Client: A valine on a strand of my target, small ribosomal subunit protein uS17c, lies at the heart of the site my minibinder covers.

The target sequence is: MKPVVGIVVSNKMQKSVVVAVDRLFHNKVYNRYVKRTSKFMAHDETDDCNIGDRVRLDPSRPLSKNKHWVVAEVLRRAKMYVPPSAATASSELGSTAQQAATKSSA

The starting design is: SEELEARERELLRNMRFVLRELEEDGAMSYDDVKDMSVLDRGIAILRGYYLNRLDFSEEEFDDVMATVERKYPSKEALIEFMANFFEGVEEMAQ

Computed backbone of the complex, before any changes:
Amino acid sequence: MKPVVGIVVSNKMQKSVVVAVDRLFHNKVYNRYVKRTSKFMAHDETDDCNIGDRVRLDPSRPLSKNKHWVVAEVLRRAKMYVPPSAATASSELGSTAQQAATKSSA
Amino acid sequence: SEELEARERELLRNMRFVLRELEEDGAMSYDDVKDMSVLDRGIAILRGYYLNRLDFSEEEFDDVMATVERKYPSKEALIEFMANFFEGVEEMAQ
């Protein structure tokens, strides 16, 4: 069993998430690929996943009848509102030498 | 505002992929949503995705939507959420 990547689509149950994972199914008869979306129930120990998060699921021992996966890593959080100044501030922190270089105008 | 318009255009672009897949499934058409606002169209397509691709019941989707609206209570936040969600669906499909 290999790790899979998907999108959290439900987090209604405590410490459990439903994750949508696309699979490409190769139809050898027609030599075509058909996309299928599967739902995986996964354990989220921290109960910190949000709908829309992109996560990696690792296979696990059966934790319940339908839960054989764990959330191993959140690869991308669902969009948090990040003010443009916060992103710019990270860049501007790299140019905080600006204070040292332009002391007179401060 | 310019940021809202940019978010709305991103949502419009990203929802086209999902809408096309729903149209191919026979679950929804552009005519069903063409007269809706950007926000309402996004919600309708999100609902279609959950009910038809993820096989959620209407009750299960209502629970999901209630959770989303609680976390993203403003129009801007919800539009941004949906734009990112549909982007993720398209990326997953590629």

How do they meet?

Consultant: That valine is Val9, surrounded by the binder's Tyr50, Leu54, Phe56 and Phe85. Target Ile7 and Ile51 extend the nonpolar surface, while binder carboxylates pair with target Lys12, Lys35, Arg54 and Arg76. However plausible they sound, all the structures and binding effects here are computed, not measured.

Client: E3F/K71L: keep or toss, binding-wise?

Consultant: Either, as predicted binding is about the same. In binder helix 3, Leu71 gives up the lysine's contact with target Asn50, and Phe3 in helix 1 finds no steady partner. Only improvements are carried forward, so the starting design stays.

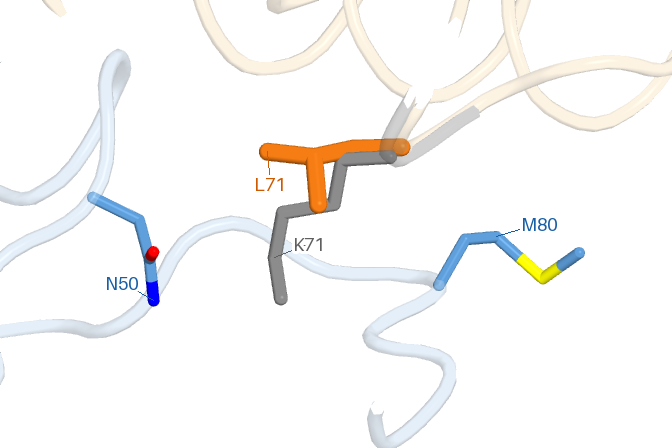
K71L beside target Asn50 and Met80, with the old side chain gray, the new one orange and target residues blue. The close-ups each come from a single predicted structure, whose polar contacts are dashed; the text goes by what most predictions agree on, which may be fewer bonds.

Client: How does predicted affinity change with Y50M/F85W?

Consultant: It falls sharply. Tyr50 in binder helix 2 rests on target Val9 and hydrogen-bonds to its backbone, while Phe85 in helix 4 covers target Ile7, Val9 and Gly52. Methionine lacks the hydroxyl and tryptophan may be too large, but the mutant cannot be placed reliably, so neither can be singled out.

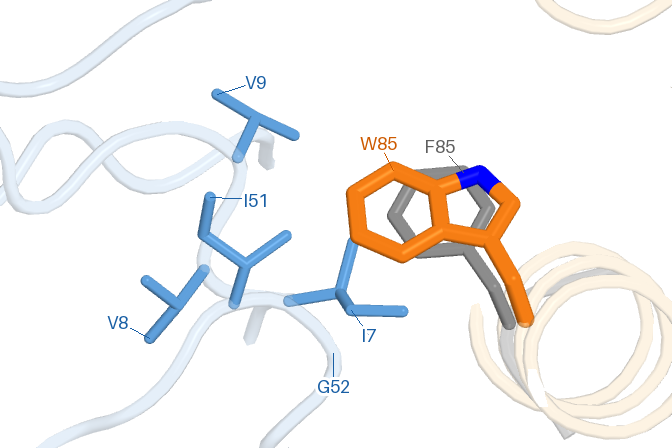
F85W with target Ile7, Val8, Val9, Ile51 and Gly52.

Client: Is E59A tolerated without loss of affinity?

Consultant: Yes, with predicted affinity essentially unchanged. Neither glutamate nor alanine at this helix 3 position makes lasting contact with the target.

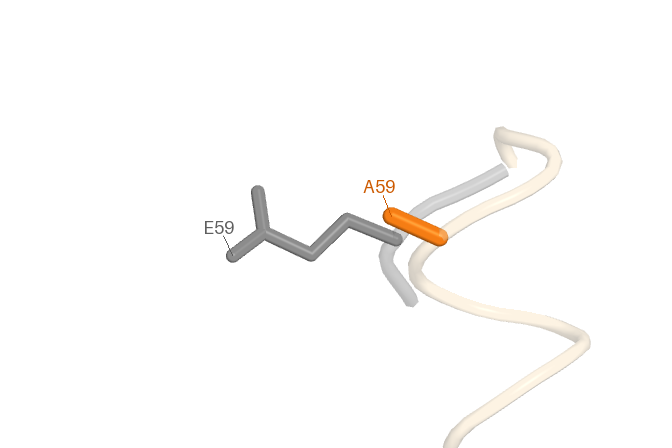
E59A, with no target residue near enough to draw.

Client: Keep or toss G88L?

Consultant: Either; modelled binding hardly moves. Gly88 in binder helix 4 only grazes target Ile7, whereas leucine lies against both Ile7 and Arg76. The added contact brings no clear benefit in this design.

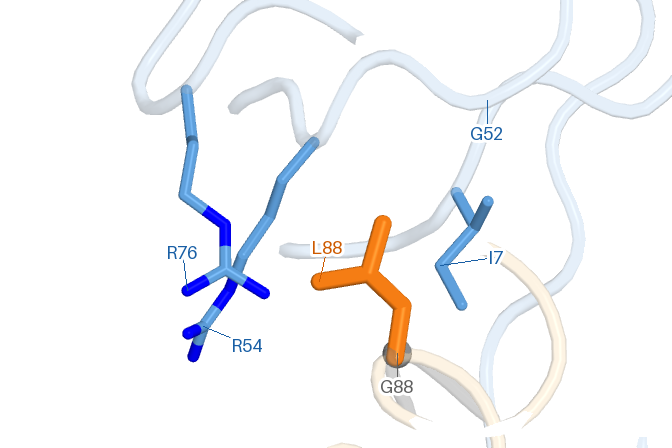
G88L with target Ile7, Gly52, Arg54 and Arg76.

Client: Describe the change in predicted affinity from F17L/F81Y.

Consultant: It falls. Binder Phe81, in helix 4, leans on target Ile51, and tyrosine instead hydrogen-bonds to that residue's backbone. A hydroxyl must shed water to enter an interface, and the bond may not repay that cost. Binder position 17 only brushes target Lys35 with either side chain, but its substitution could share the blame.

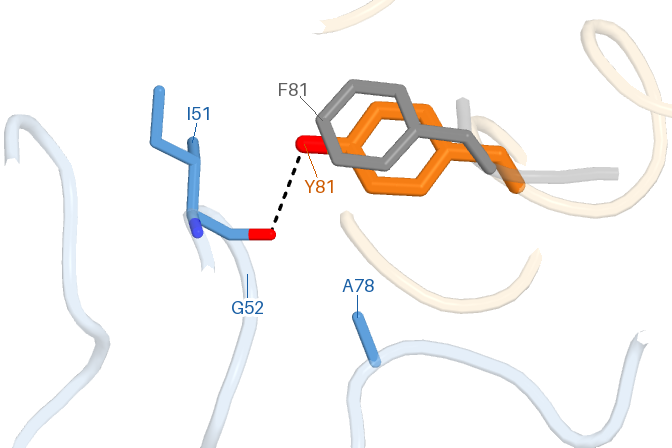
F81Y with target Ile51, Gly52 and Ala78.

Client: Does the binder tolerate D63P?

Consultant: Yes, expected affinity stays level. Helix 3 loses its salt bridge to target Lys12, which proline scarcely reaches. A bridge appears between binder Glu87 and target Arg76, and may compensate.

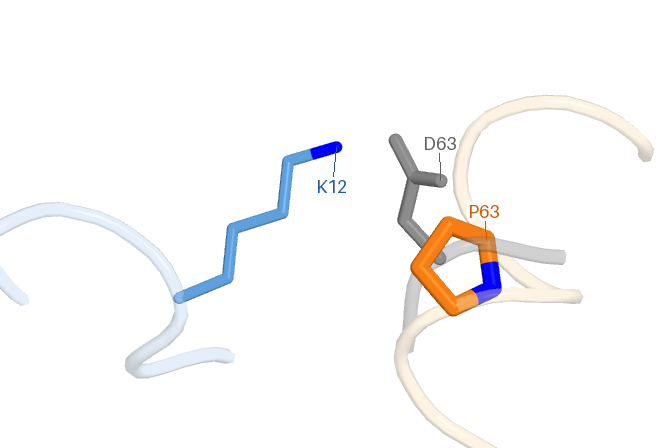
D63P beside target Lys12.

Client: G88A: keep or toss?

Consultant: Either, since computed binding is unaffected. Alanine's methyl group settles on target Ile7, which glycine hardly reaches, but that is apparently too little to matter.

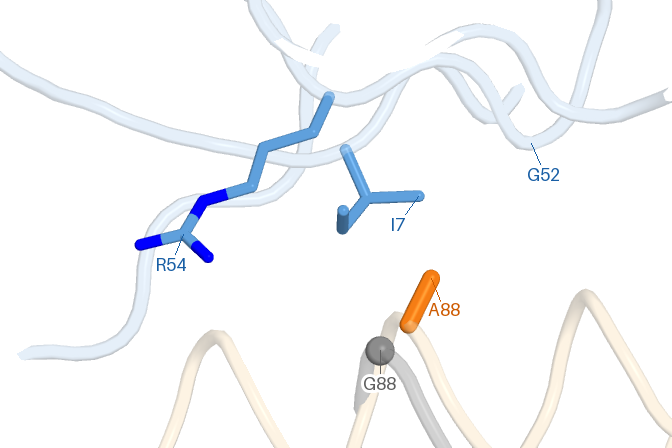
G88A with target Ile7, Gly52 and Arg54.

Client: What does E3M do to predicted affinity?

Consultant: It holds steady. The binder's Glu3 just skims target Pro84, and methionine has no stable contact, so little is lost or gained.

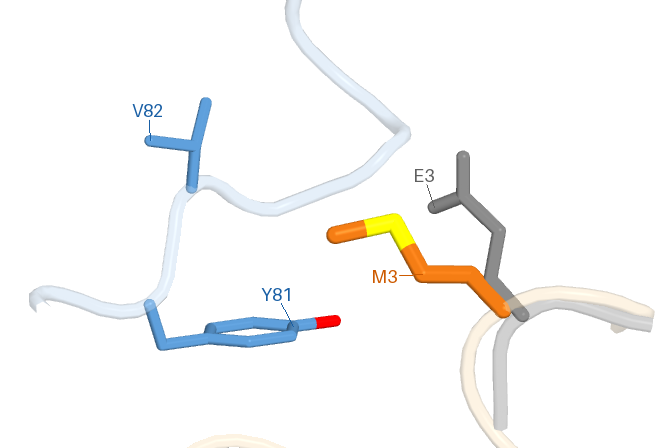
E3M near target Tyr81 and Val82, with the old binder laid onto the new pose.

Client: Is R53T/E76T tolerated without loss of affinity?

Consultant: Yes, and predicted affinity even improves, making this the best design so far. Arg53 in binder helix 2 holds a positive charge near target Lys35, whereas neutral threonine fits against target Thr37. Position 76 in helix 4 has no steady contact before or after. Elsewhere, binder Tyr72 and Pro73 meet target Tyr81, and Tyr72 hydrogen-bonds to the backbone of target Lys79.

Easing repulsion may help, although that charge pairing also vanishes in several earlier mutants without benefit. The new packing may therefore matter too, and neither substitution can take sole credit.

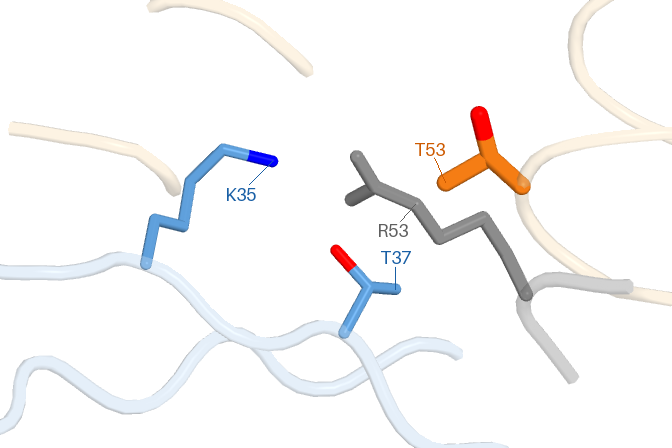
R53T with target Lys35 and Thr37.

Client: On that new background, keep or toss M92N?

Consultant: Either; predicted binding is much the same. Met92 in binder helix 4 spreads over target Gly6, Ile7, Ala20, Val21 and Asp22. Asparagine retains Gly6 and Ile7 and hydrogen-bonds to the Ala20 backbone, perhaps offsetting the lost packing.

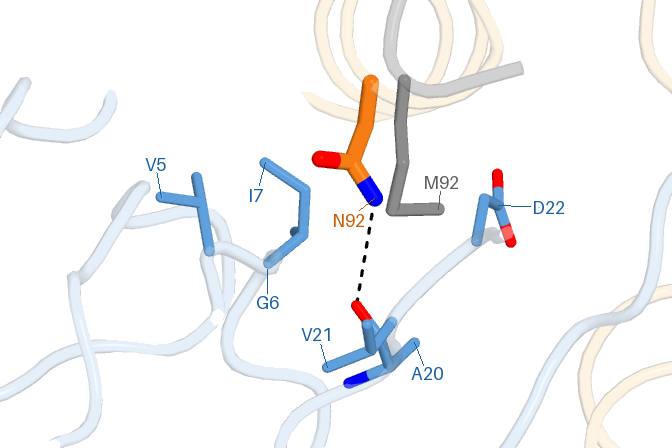
M92N with target Gly6, Ile7, Ala20, Val21 and Asp22.

Client: Describe the effect of L54F/F56W on predicted affinity.

Consultant: It drops steeply. Binder Leu54 in helix 2 and Phe56 in the following loop already sit against target Val9 and engage Lys39. The larger rings also reach target Ala20, Thr37 and Val18, but the backbone hydrogen bond from position 54 to Lys39 disappears. I infer that the combined bulk disturbs a close fit, even though more of the target is touched.

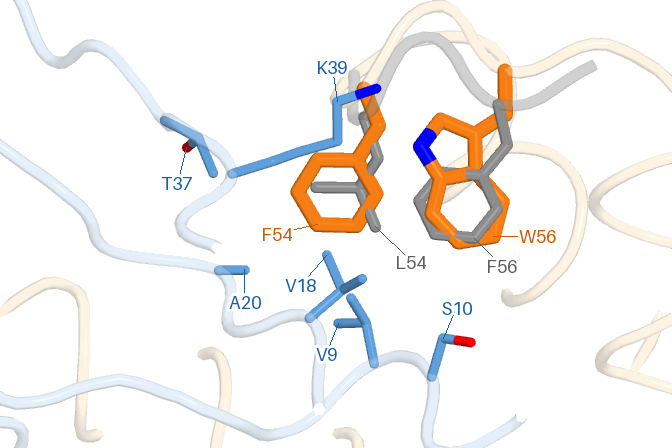
L54F/F56W with target Val9, Ser10, Val18, Ala20, Thr37 and Lys39.

Client: Can the design take T67L without losing affinity?

Consultant: Yes, modelled affinity is about unchanged. This helix 3 position switches from target Ile51 to Lys12. Binder Val68 also leaves Ile51 while Phe85 picks it up, which looks like a reshuffle with no net gain.

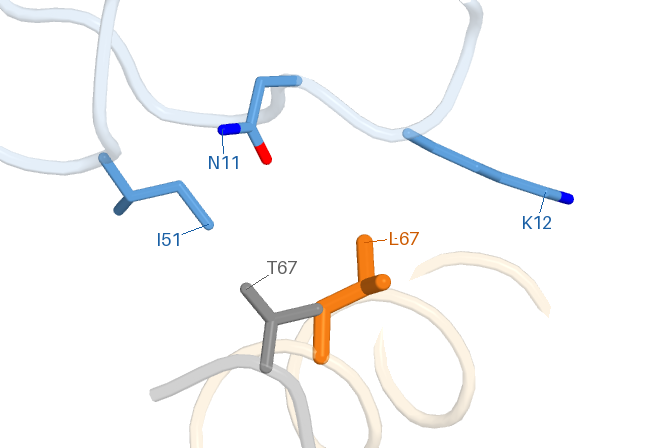
T67L with target Asn11, Lys12 and Ile51.

Client: Y50F/Y72G: keep or toss?

Consultant: Toss; predicted binding worsens. Binder Phe50 still covers target Val9 but has no hydroxyl for its backbone. Glycine at binder loop position 72 loses the hydrogen bond to target Lys79 and most of the contact with Tyr81. Either loss could be responsible, as could a floppier loop, and new contacts from binder Val64 and Phe81 evidently fail to make up for it.

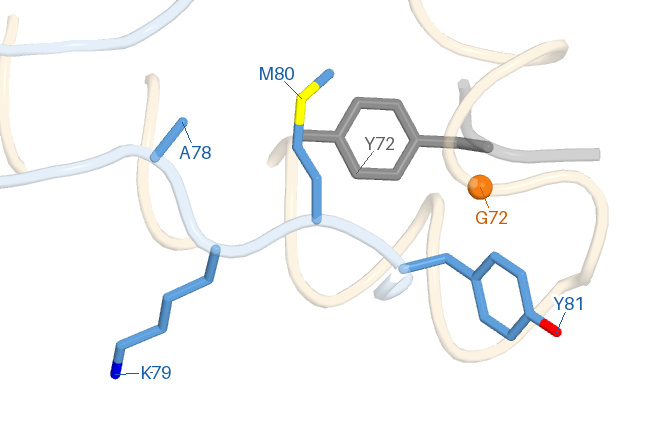
Y72G with target Ala78, Lys79, Met80 and Tyr81.

Client: How does predicted affinity respond to E91D?

Consultant: It holds steady. Though shorter, aspartate in helix 4 preserves the salt bridges to target Arg54 and Arg76, whose long side chains can presumably adjust.

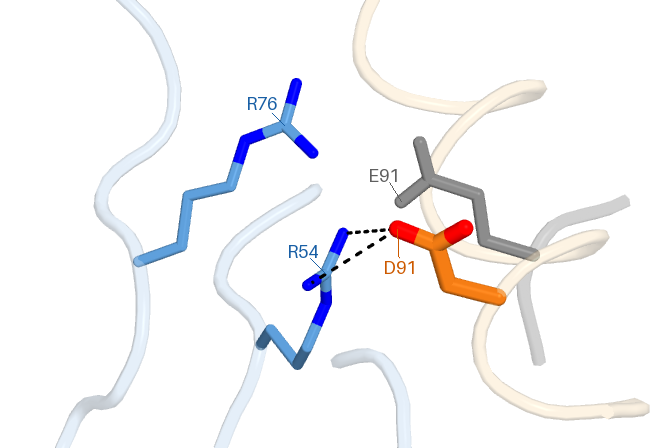
E91D with target Arg54 and Arg76.

Client: Is A93K tolerated?

Consultant: No, affinity is predicted to drop. Ala93, near the binder's end, nestles against target Lys35 and bonds through its backbone to Asp22. Lysine makes a salt bridge with Asp22 and hydrogen bonds with target Lys35 and Thr37, yet binder Glu21 loses its bridge to Lys35. That loss, with the cost of immobilizing a long charged chain, may outweigh the gains.

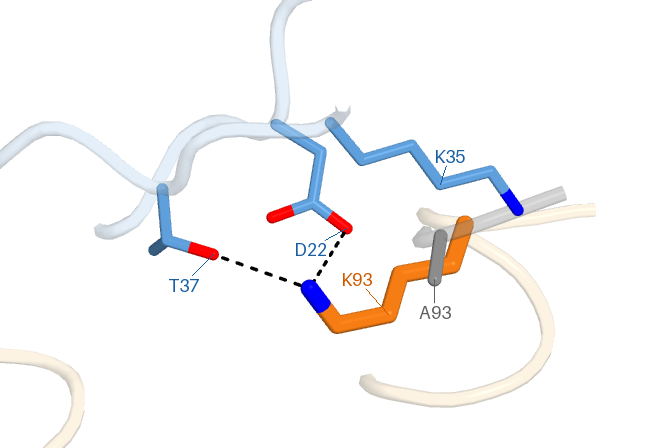
A93K with target Asp22, Lys35 and Thr37.

Client: Keep or toss G88L, now alongside R53T/E76T?

Consultant: Keep; predicted binding improves, and this becomes the best design so far. Leucine again lies on target Ile7 and Arg76, which glycine only brushes, plausibly filling a gap. Some contacts lapse, including the bridge from binder Glu91 to target Arg54. The same substitution is neutral in the starting design, and leucine's own contacts don't explain the difference.

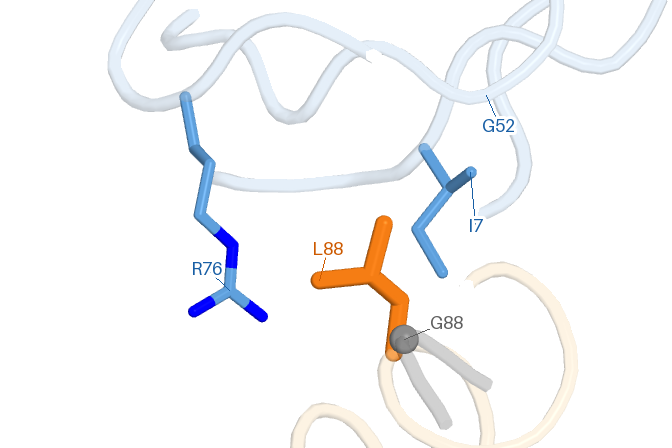
G88L with target Ile7, Gly52 and Arg76.

Client: Describe what N14E does to predicted affinity.

Consultant: It stays level. This helix 1 position has no steady partner on the target either way, so the added negative charge seems to go unused.

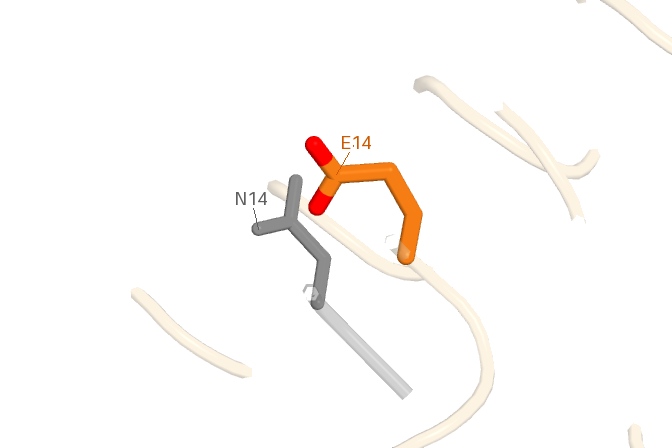
N14E, with no target residue near enough to draw.

Client: Is E80V tolerated without loss of affinity?

Consultant: Yes, and computed affinity even rises, so it joins the best design so far. Glu80 in binder helix 4 forms a salt bridge with target Lys79, while valine presses against Lys79 and Tyr81. Binder Glu3 also reaches Tyr81, and binder Lys71 meets target Met80, although hydrogen bonds from Lys71 and Tyr72 are lost. Nonpolar contact with this target loop is probably worth more than a charge pair competing with water.

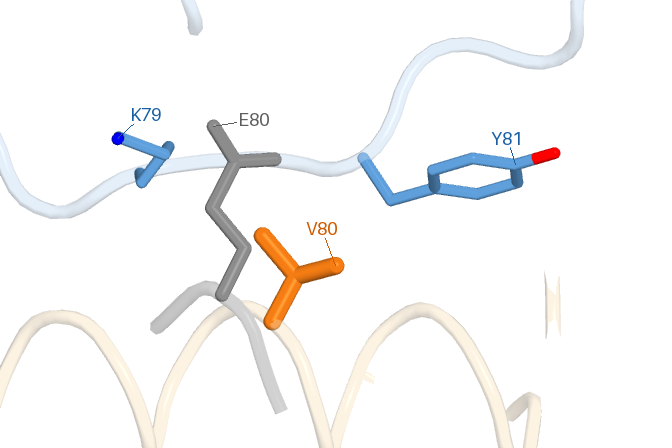
E80V with target Lys79 and Tyr81.

Client: E3Y: keep or toss, binding-wise?

Consultant: Either; expected binding is about the same. Glutamate and tyrosine both rest on target Tyr81, and the ring offers no evident advantage, so the binder retains Glu3.

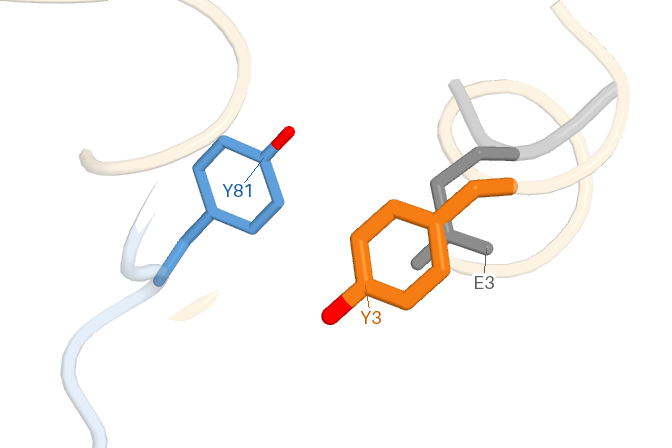
E3Y beside target Tyr81, with the old binder laid onto the new pose.

Client: Which design comes out best overall?

Consultant: The one carrying R53T/E76T/E80V/G88L. It is predicted to bind far better than the start, and its interface is modelled with confidence.

Its sequence is: SEELEARERELLRNMRFVLRELEEDGAMSYDDVKDMSVLDRGIAILRGYYLNTLDFSEEEFDDVMATVERKYPSKTALIVFMANFFELVEEMAQ

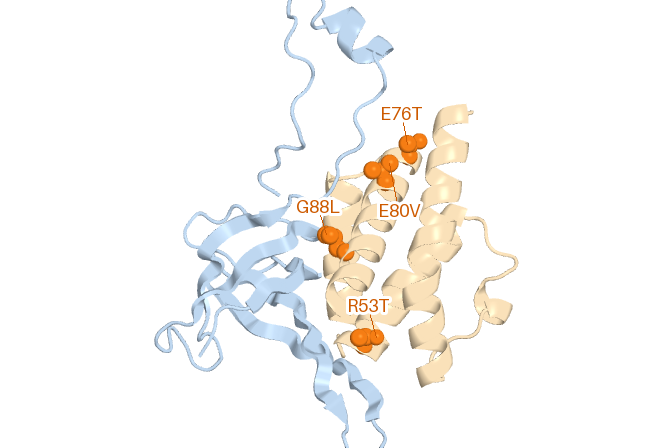
The whole final complex, with the target pale blue, the binder pale orange and the side chains that differ from the start as orange spheres.

Client: So what does this target want from a binder?

Consultant: The predictions favor a closely fitted nonpolar cover over target Val9, Ile7 and Ile51. Binder Tyr50, Leu54, Phe56 and Phe85 enclose Val9, with the tyrosine hydroxyl bonded to its backbone, while binder Phe81 lies on Ile51. Around that core, they favor a small neutral residue at binder position 53 facing target Thr37, introduced here together with Thr76. On that background, they favor leucine at 88 over target Ile7 and Arg76, and valine at 80 against target Lys79 and Tyr81.

At the rim, binder Glu21 pairs with target Lys35, and either acidic residue at 91 serves target Arg54 and Arg76. Binder positions 3, 14, 59, 63, 67 and 92 accept the substitutions tried with little predicted effect.

The predictions argue against lysine at binder position 93. With less certainty about individual causes, since these substitutions come in pairs, they also argue against enlarging 54, 56 or 85, adding a hydroxyl at 81, and removing the tyrosines at 50 and 72.